Student: The target is a right handed beta helix domain-containing protein from Rhizobiaceae: MIENLEVNGNIVIEASNVTLKNIKLNSDTPWHAIYVTEGATGFTLMDSEIDGGGTTVNGVLGDGTFLRNNIHNVDNGINVTGASLIQDNYIHSLQGGPDAHYDGIEINGGSDIQILHNTVVNDHAQTSAIMLDNYFSGLSNIKVDGNYLVGGGYTVYLDDRFGGGTVDDASISITNNQIGGGYAGDFALYGNTPVMSGNVDVTIGKSIHLD

The starting minibinder is: GPKYSIRIRQDEVEDPDTGEMMEAYLVDVIIEDDDGDVYRVLIYLTLDGEFLFSTPPELLRKRRR

The predicted pose of the binder on its target:
């Protein structure tokens, strides 16, 4: 466990079983504040803050366990590519350059992903609190449960139009979420039929911050 | 203030107390100071995160105009 650090810069994880706890990361890179490489397994980030300085594309890119983190001032919060647990995080105040797309939690392919009890606020009309798409590969065995998700164009996307692989709707669940504030609505499913139940529209007066 | 680029790898090192080979984390730190000079420090930790040893800072690059 590596803990109780303040870092001005960026971190690359190439070792397995690294735990970062109580880290304050002030990123000035135009890429990823934390990059978890493909070969690095068992990464954990917990009880930490990432401030992307308004210039950072991803707070995190790569797989792991992400618990009770405060991620802000980034273009995109957390972008995972495979087996991950994203739980109890606060992702908010998204900010980036002129090409920013603003996704709270983004998955462009992958499986075995749990997104549980997070608070995700995208004050922009573009693009999402949660983006699930098949740009790089298919999607399967994904659970989006008990989250508070606000803003974006549509707030939650399940988009199978990119051709990277099969979207296995029956293995994807979007359940018990509080969802609202999307410029275009709550869901963009593009004909997909994931398992859905218990989702509540919490209409916040459609307060979308237009930068 | 200085900027850090940190890579965390795993490496096998000689335990400074026992002389036996052990697994450790290598924290490879690239430091750019306010003058633009670039240094490297290698920090070795146990897998529990305890400090083992570090290298002296190595100047990699002086700032150029």
């Amino acid at each position: 466990m590596i803990e109780n650090l303040e870092v001005n810069g960026n971190i690359v994880i190439e070792a397995s079983n690294v735990t970062l706890k109580n880290i304050k990361l002030n990123s000035d890179t135009p890429w990823h504040a934390i990059y978890v490489t493909e070969g690095a397994t068992g990464f954990t980030l917990m009880d930490s803050e990432i401030d992307g300085g308004g210039t950072t594309v991803n707070g995190v890119l790569g797989d792991g366990t992400f618990l009770r983190n405060n991620i802000h001032n980034v273009d995109n919060g957390i972008n995972v590519t495979g087996a991950s647990l994203i739980q109890d995080n606060y992702i908010h105040s998204l900010q980036g350059g002129p090409d920013a797309h603003y996704d709270g939690i983004e998955i462009n392919g992958g499986s075995d992903i749990q997104i549980l009890h997070n608070t995700v606020v995208n004050d922009h009309a573009q693009t999402s609190a949660i983006m699930l798409d098949n740009y790089f590969s298919g999607l399967s065995n994904i659970k989006v449960d008990g989250n508070y998700l606000v803003g974006g164009g549509y707030t939650v996307y399940l988009d199978d139009r990119f051709g990277g692989g099969t979207v296995d709707d029956a293995s994807i669940s979007i359940t018990n979420n509080q969802i609202g504030g999307g410029y275009a609505g709550d869901f963009a499913l593009y004909g997909n039929t994931p398992v859905m139940s218990g989702n509540v529209d919490v209409t916040i007066g459609k307060s979308i911050h237009l930068d | 203030g200085p900027k850090y680029s940190i890579r965390i790898r795993q490496d096998e090192v000689e335990d400074p107390d026992t002389g036996e080979m052990m697994e450790a984390y290598l924290v490879d730190v690239i430091i750019e100071d306010d003058d633009g000079d670039v240094y490297r420090v290698l920090i070795y930790l146990t897998l529990d995160g305890e400090f083992l040893f570090s290298t002296p800072p190595e100047l990699l690059r002086k700032r150029r105009r």

Tutor: All structures and binding effects here are computed predictions, not measurements.

Student: Does P2->S + S5->N gain or lose affinity compared with the start, our first reference? Binder P2 grazes target N8, and S5 hydrogen-bonds to target N10.

Tutor: Neither; predicted affinity is conserved, and the reference stays. S2 still grazes target N8, while N5 only brushes target N10, suggesting that hydrogen bond is dispensable.

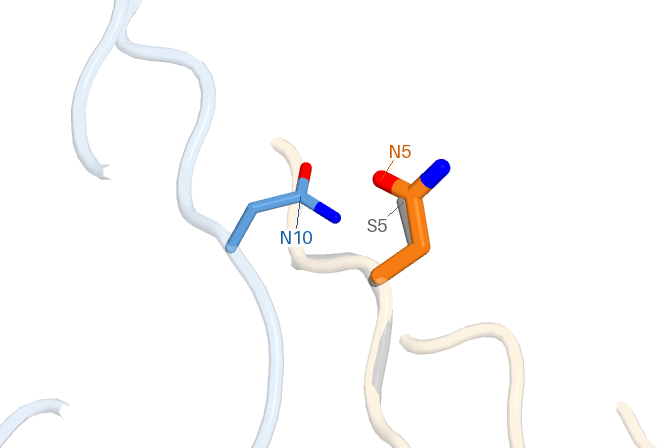
S5->N beside target N10, with the old side chain gray, the new one orange and target residues blue. In every panel, a dashed line is a polar contact in that particular model; a bond that most other predictions lack is treated as absent in the text.

Student: Binder R9 rests against target E14. Y25 lies against target A15 and V18 and hydrogen-bonds to the backbone of target S16 and N17. Would R9->K + Y25->F lose grip?

Tutor: No, its predicted grip tightens, and it becomes the reference. K9 and F25 keep the packing without the hydroxyl's hydrogen bonds. A plain ring may suit that nonpolar patch, though either replacement could be responsible.

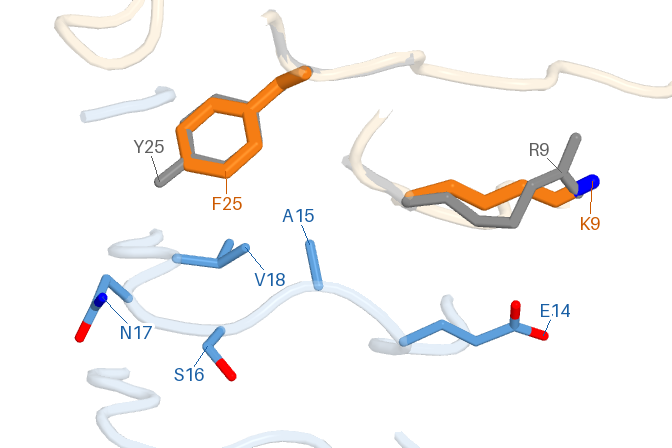
R9->K + Y25->F with target E14 through V18.

Student: Does S5->E + Q10->E improve binding? Binder S5 bonds to target N10, and Q10 skims target A15 and S16.

Tutor: No; predicted binding is neither better nor worse. E5 loses the hydrogen bond while E10 settles against target A15, perhaps an even trade. Neither is kept.

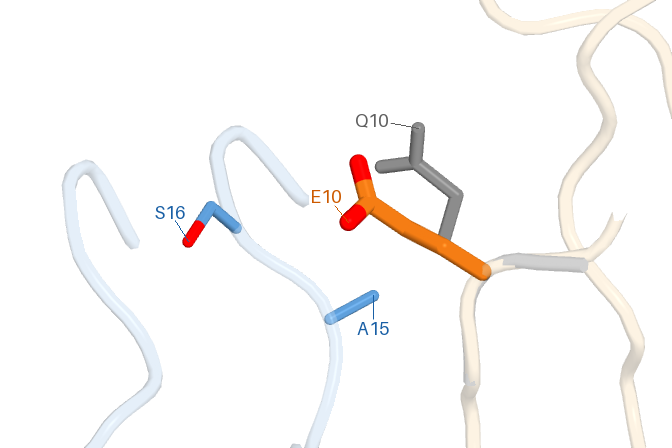
Q10->E beside target A15 and S16.

Student: Binder I8 nestles among target I2, I13 and V18, with backbone bonds to target V12, E14 and A15. Does S5->Q + I8->K gain or lose affinity?

Tutor: It loses a great deal of predicted affinity, and no reliable bound arrangement emerges. Putting lysine's charge among hydrophobic side chains is the likeliest cause.

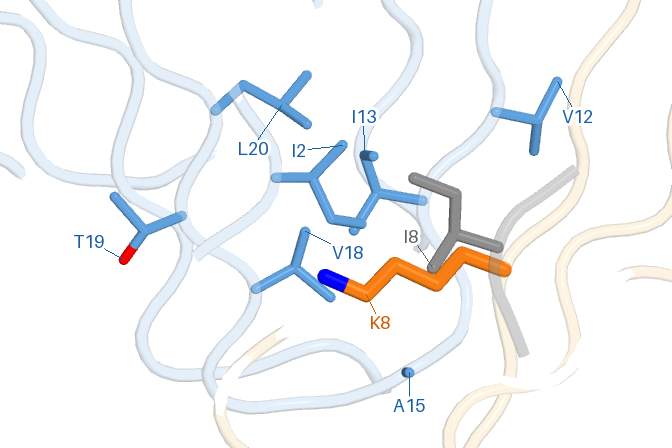
I8->K laid onto the earlier design's pose, near target I2, I13 and V18.

Student: Binder K3 forms a salt bridge with target D28, while P56 has no lasting target contact. Would K3->Y + P56->T loosen the grip?

Tutor: No, the modelled grip tightens, making this the reference. Y3 lies against target N8 and G9 and hydrogen-bonds to target N10, which binder S5 releases. T56 makes no steady contact, so the ring's packing plausibly outweighs the salt bridge, though the replacements aren't separated.

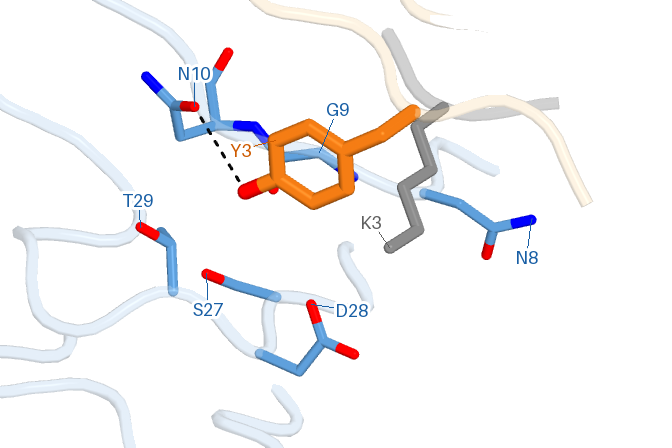
K3->Y with target N8, G9, N10 and D28.

Student: Is R63->H + R64->K an improvement? Both arginines sit in the binder's tail without engaging the target.

Tutor: No; expected binding is about the same, and the reference stands. The new residues don't engage it either, which probably explains why.

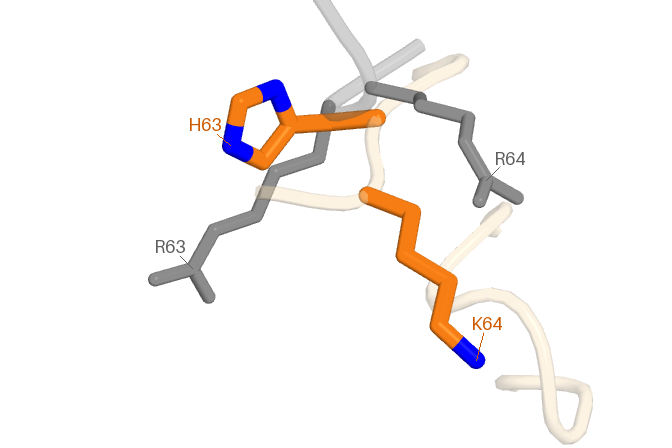
R63->H + R64->K, with no target residue close enough to draw.

Student: Binder L26 and V29, on the second strand, also lack steady target contacts. What does L26->N + V29->T do to affinity?

Tutor: Predicted affinity falls sharply. Neither new residue engages the target, but binder Y3 loses its contacts with target N8, G9 and N10, while S5 regains its bond. Polar replacements may disturb the binder's own sheet, affecting the interface indirectly.

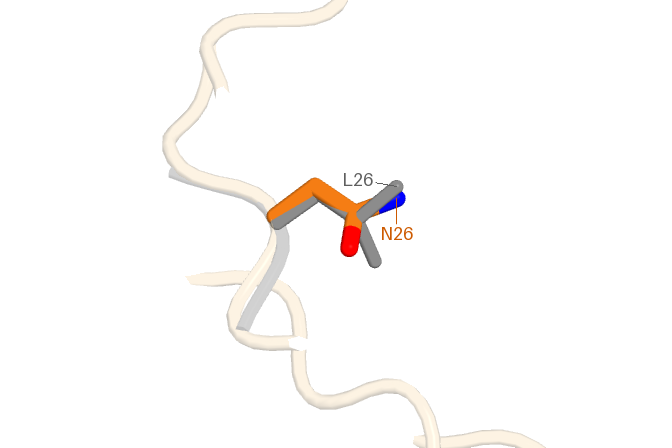
L26->N, with no target residue near enough to show.

Student: Binder S5 now only brushes target N10, and L45, on the third strand, presses against target I2. Would S5->A + L45->T lose grip?

Tutor: Yes, its predicted grip loosens greatly. A5 still brushes target N10, but T45 loses target I2, and binder Y3 shifts toward target V7. Threonine is probably too short and polar, even though binder I8 picks up contact with target I2.

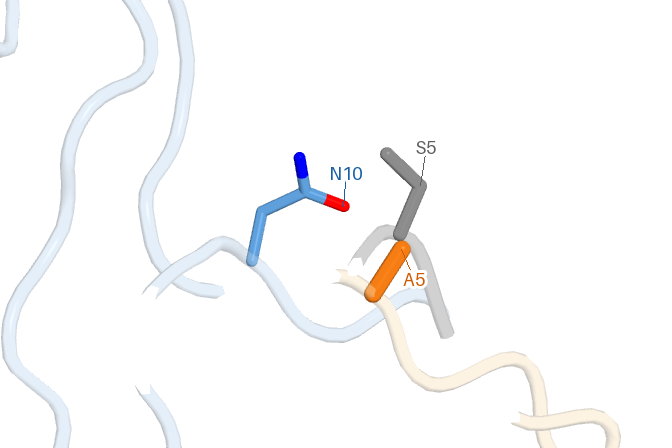
S5->A beside target N10.

Student: Does Q10->E + F53->S bind better? Binder Q10 skims target A15 and S16; F53, on the fourth strand, has no regular target partner.

Tutor: No, nor worse, by prediction, so neither is kept. E10 meets target A15 and hydrogen-bonds to the backbone of target S16, perhaps only repaying the cost of shedding water.

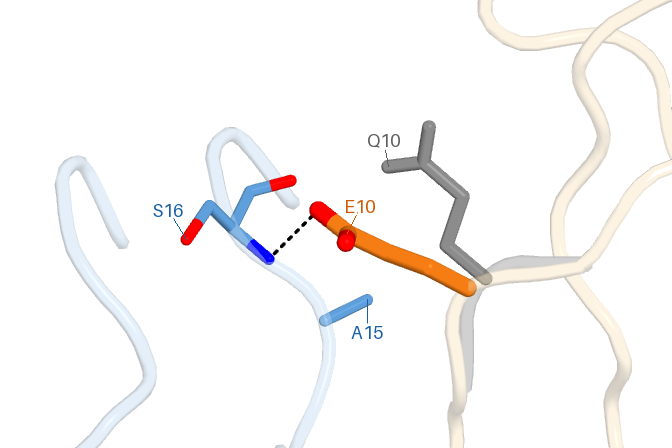
Q10->E with target A15 and S16.

Student: Binder R7 lies across target V12 and E14, forming a salt bridge with the latter, which binder K9 also touches. Does R7->F + K9->L gain or lose affinity?

Tutor: Neither; computed affinity holds, as does the reference. F7 covers target V12, L9 touches target E14, and binder S5 bonds to target N10 again. The salt bridge appears replaceable.

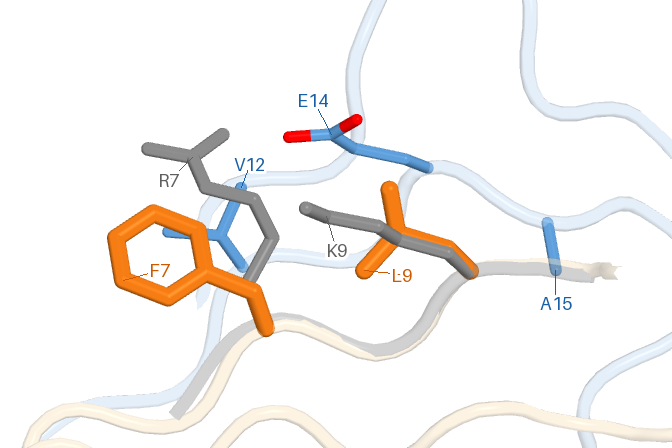
R7->F + K9->L with target V12, E14 and A15.

Student: Binder Y3 contacts target N8, G9 and N10, and F25 covers target A15 and V18. Would Y3->K + F25->W weaken the hold?

Tutor: Yes, the predicted hold weakens. K3 recovers the salt bridge to target D28, while W25 leaves target A15 and touches target M1, I2 and V18. Losing tyrosine could explain this, so tryptophan's own effect is unclear.

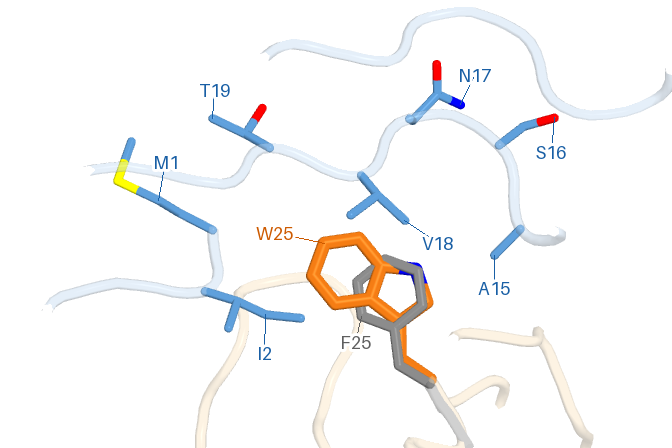
F25->W among target M1, I2, A15 and V18.

Student: Binder I6 sits against target V7 and I11, pairing its backbone with target N10 and V12; L45 meets target I2. Is I6->L + L45->W an improvement?

Tutor: No, a large predicted regression. L6 keeps the same partners, but W45 loses target I2. As with threonine, that loss may matter, though leucine at position 6 also favors strands less than isoleucine does.

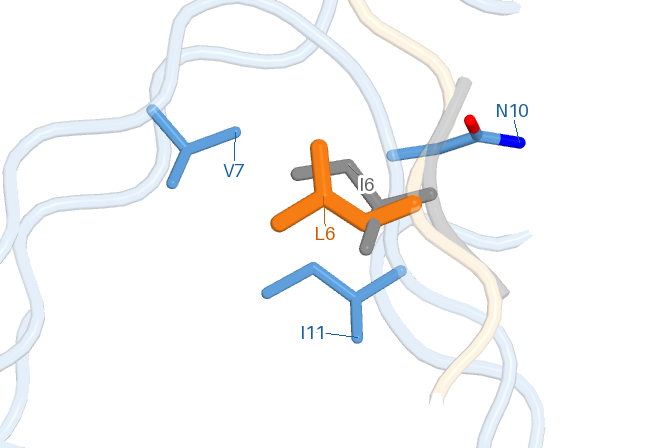
I6->L beside target V7, N10 and I11.

Student: Binder Y4 pairs its backbone with target N8 and N10, and I8 now nestles against target I11, I13 and V18. Does Y4->D + I8->T raise or lower affinity?

Tutor: Predicted affinity drops steeply, and the binder cannot be placed with confidence. Threonine probably underfills the hydrophobic patch, and aspartate is a poor strand former; either could undo the pairing.

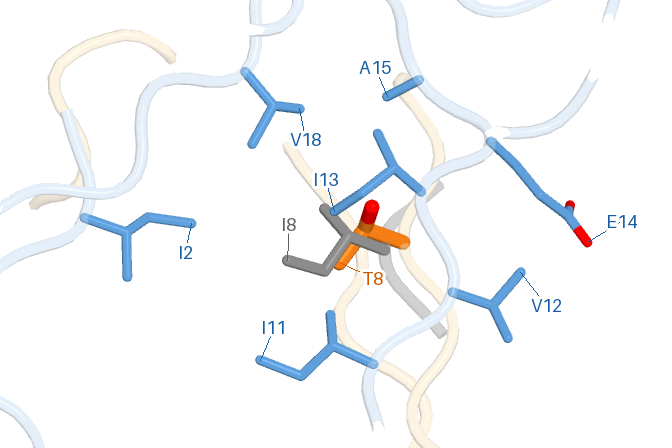
I8->T laid onto the earlier design's pose, near target I11, I13 and V18.

Student: Would Y4->R + F25->M lose grip? It changes that same backbone-paired tyrosine and the ring over target A15 and V18.

Tutor: Yes, the modelled grip is far looser. R4 touches target N8 but loses the backbone bond to it, binder Y3 shifts, and M25 merely grazes target V18. Both altered pairing and thinner packing may contribute.

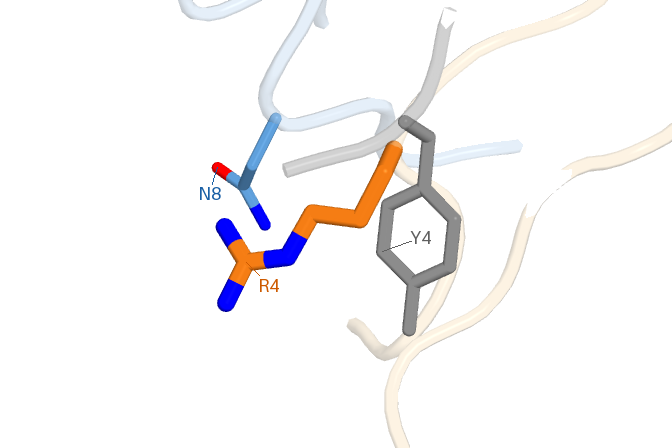
Y4->R beside target N8.

Student: Binder R7 bridges to target E14, and loop residue L47 grazes target M1. Does R7->E + L47->M improve binding?

Tutor: No, predicted binding is much worse. E7 still touches target V12 but brings a negative charge near target E14. M47 leaves target M1, and binder I8 loses target I11. Since phenylalanine is tolerated at position 7, repulsion seems a likelier cause than the missing bridge.

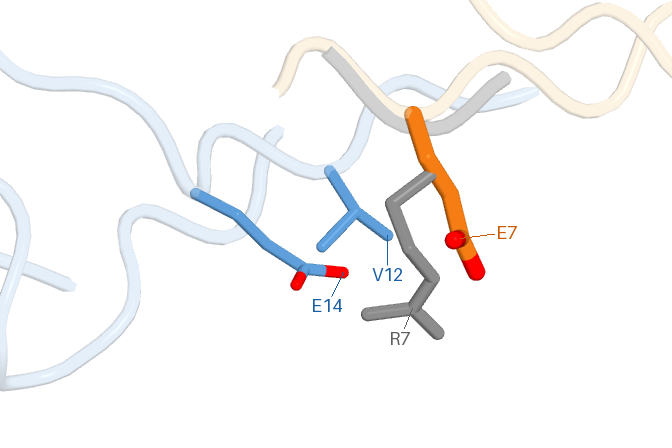
R7->E with target V12 and E14.

Student: Does Y4->W + S5->R gain or lose affinity? Binder Y4 pairs with target N8 and N10, and S5 brushes the latter.

Tutor: It loses predicted affinity. W4 keeps the backbone bonds and R5 still brushes target N10, so the contacts don't explain the decline.

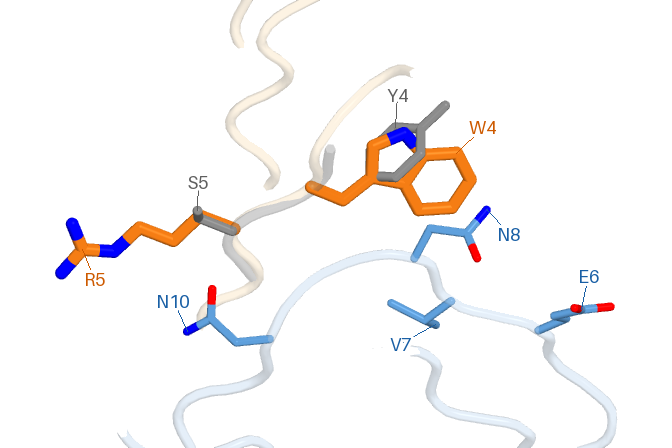
Y4->W + S5->R near target E6, V7, N8 and N10.

Student: With binder Y3 on target N8, G9 and N10, and L47 grazing target M1, would Y3->Q + L47->F lose grip?

Tutor: Yes, its grip is expected to loosen. Q3 retains only target N8, although F47 makes a backbone bond with target M1 and binder S5 bonds to target N10. These gains apparently cannot replace the tyrosine.

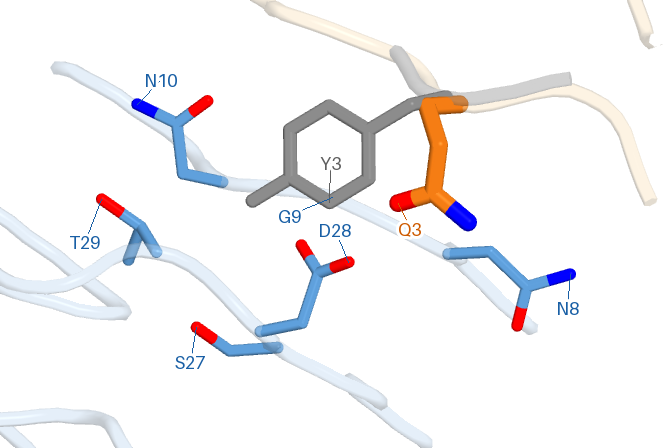
Y3->Q with target N8, G9, N10 and D28.

Student: Is S5->T + I6->S an improvement? Binder S5 skims target N10, while I6 rests on target V7 and I11.

Tutor: No, a large regression in predicted binding. T5 touches and hydrogen-bonds to target N10. S6 keeps its backbone bonds but loses the hydrophobic packing, suggesting that strand pairing alone is insufficient.

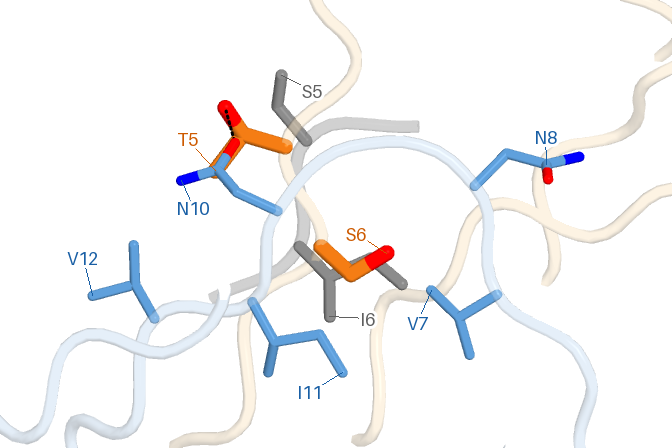
S5->T + I6->S with target V7, N10, I11 and V12.

Student: Which design is best overall?

Tutor: The one carrying K3->Y + R9->K + Y25->F + P56->T, with a confidently modelled interface and far better predicted binding than the start: GPYYSIRIKQDEVEDPDTGEMMEAFLVDVIIEDDDGDVYRVLIYLTLDGEFLFSTTPELLRKRRR

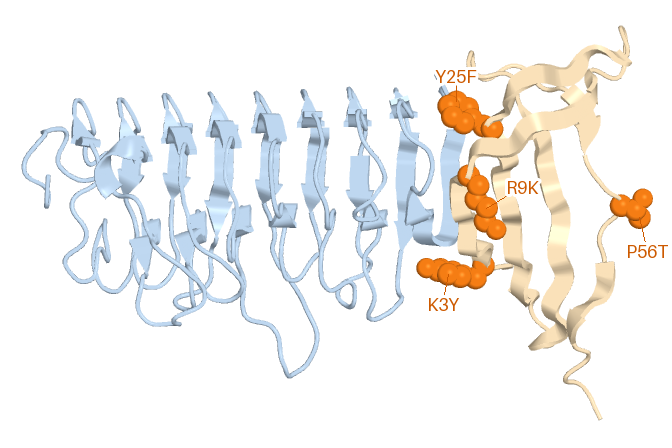
The final complex, target pale blue and binder pale orange, with side chains that differ from the start as orange spheres.

Student: What does this target want from a binder?

Tutor: The predictions favor a first strand whose Y4, I6 and I8 pair backbones with the target between N8 and A15, supported by hydrophobic packing: I6 on target V7 and I11, I8 on target I11, I13 and V18, F25 on target A15 and V18, and L45 on target I2. They also favor binder Y3 over target N8 through N10, with binder R7 and K9 beside target E14, though a nonpolar pair does about as well there. Binder positions 2, 5, 10 and the tail tolerate some change.

Because replacements come in pairs, individual blame is inferred. Still, the predictions disfavor polar or charged residues at binder positions 6 and 8, negative charge at 7, replacing Y4, much smaller or larger residues at 45, and making L26 and V29 polar.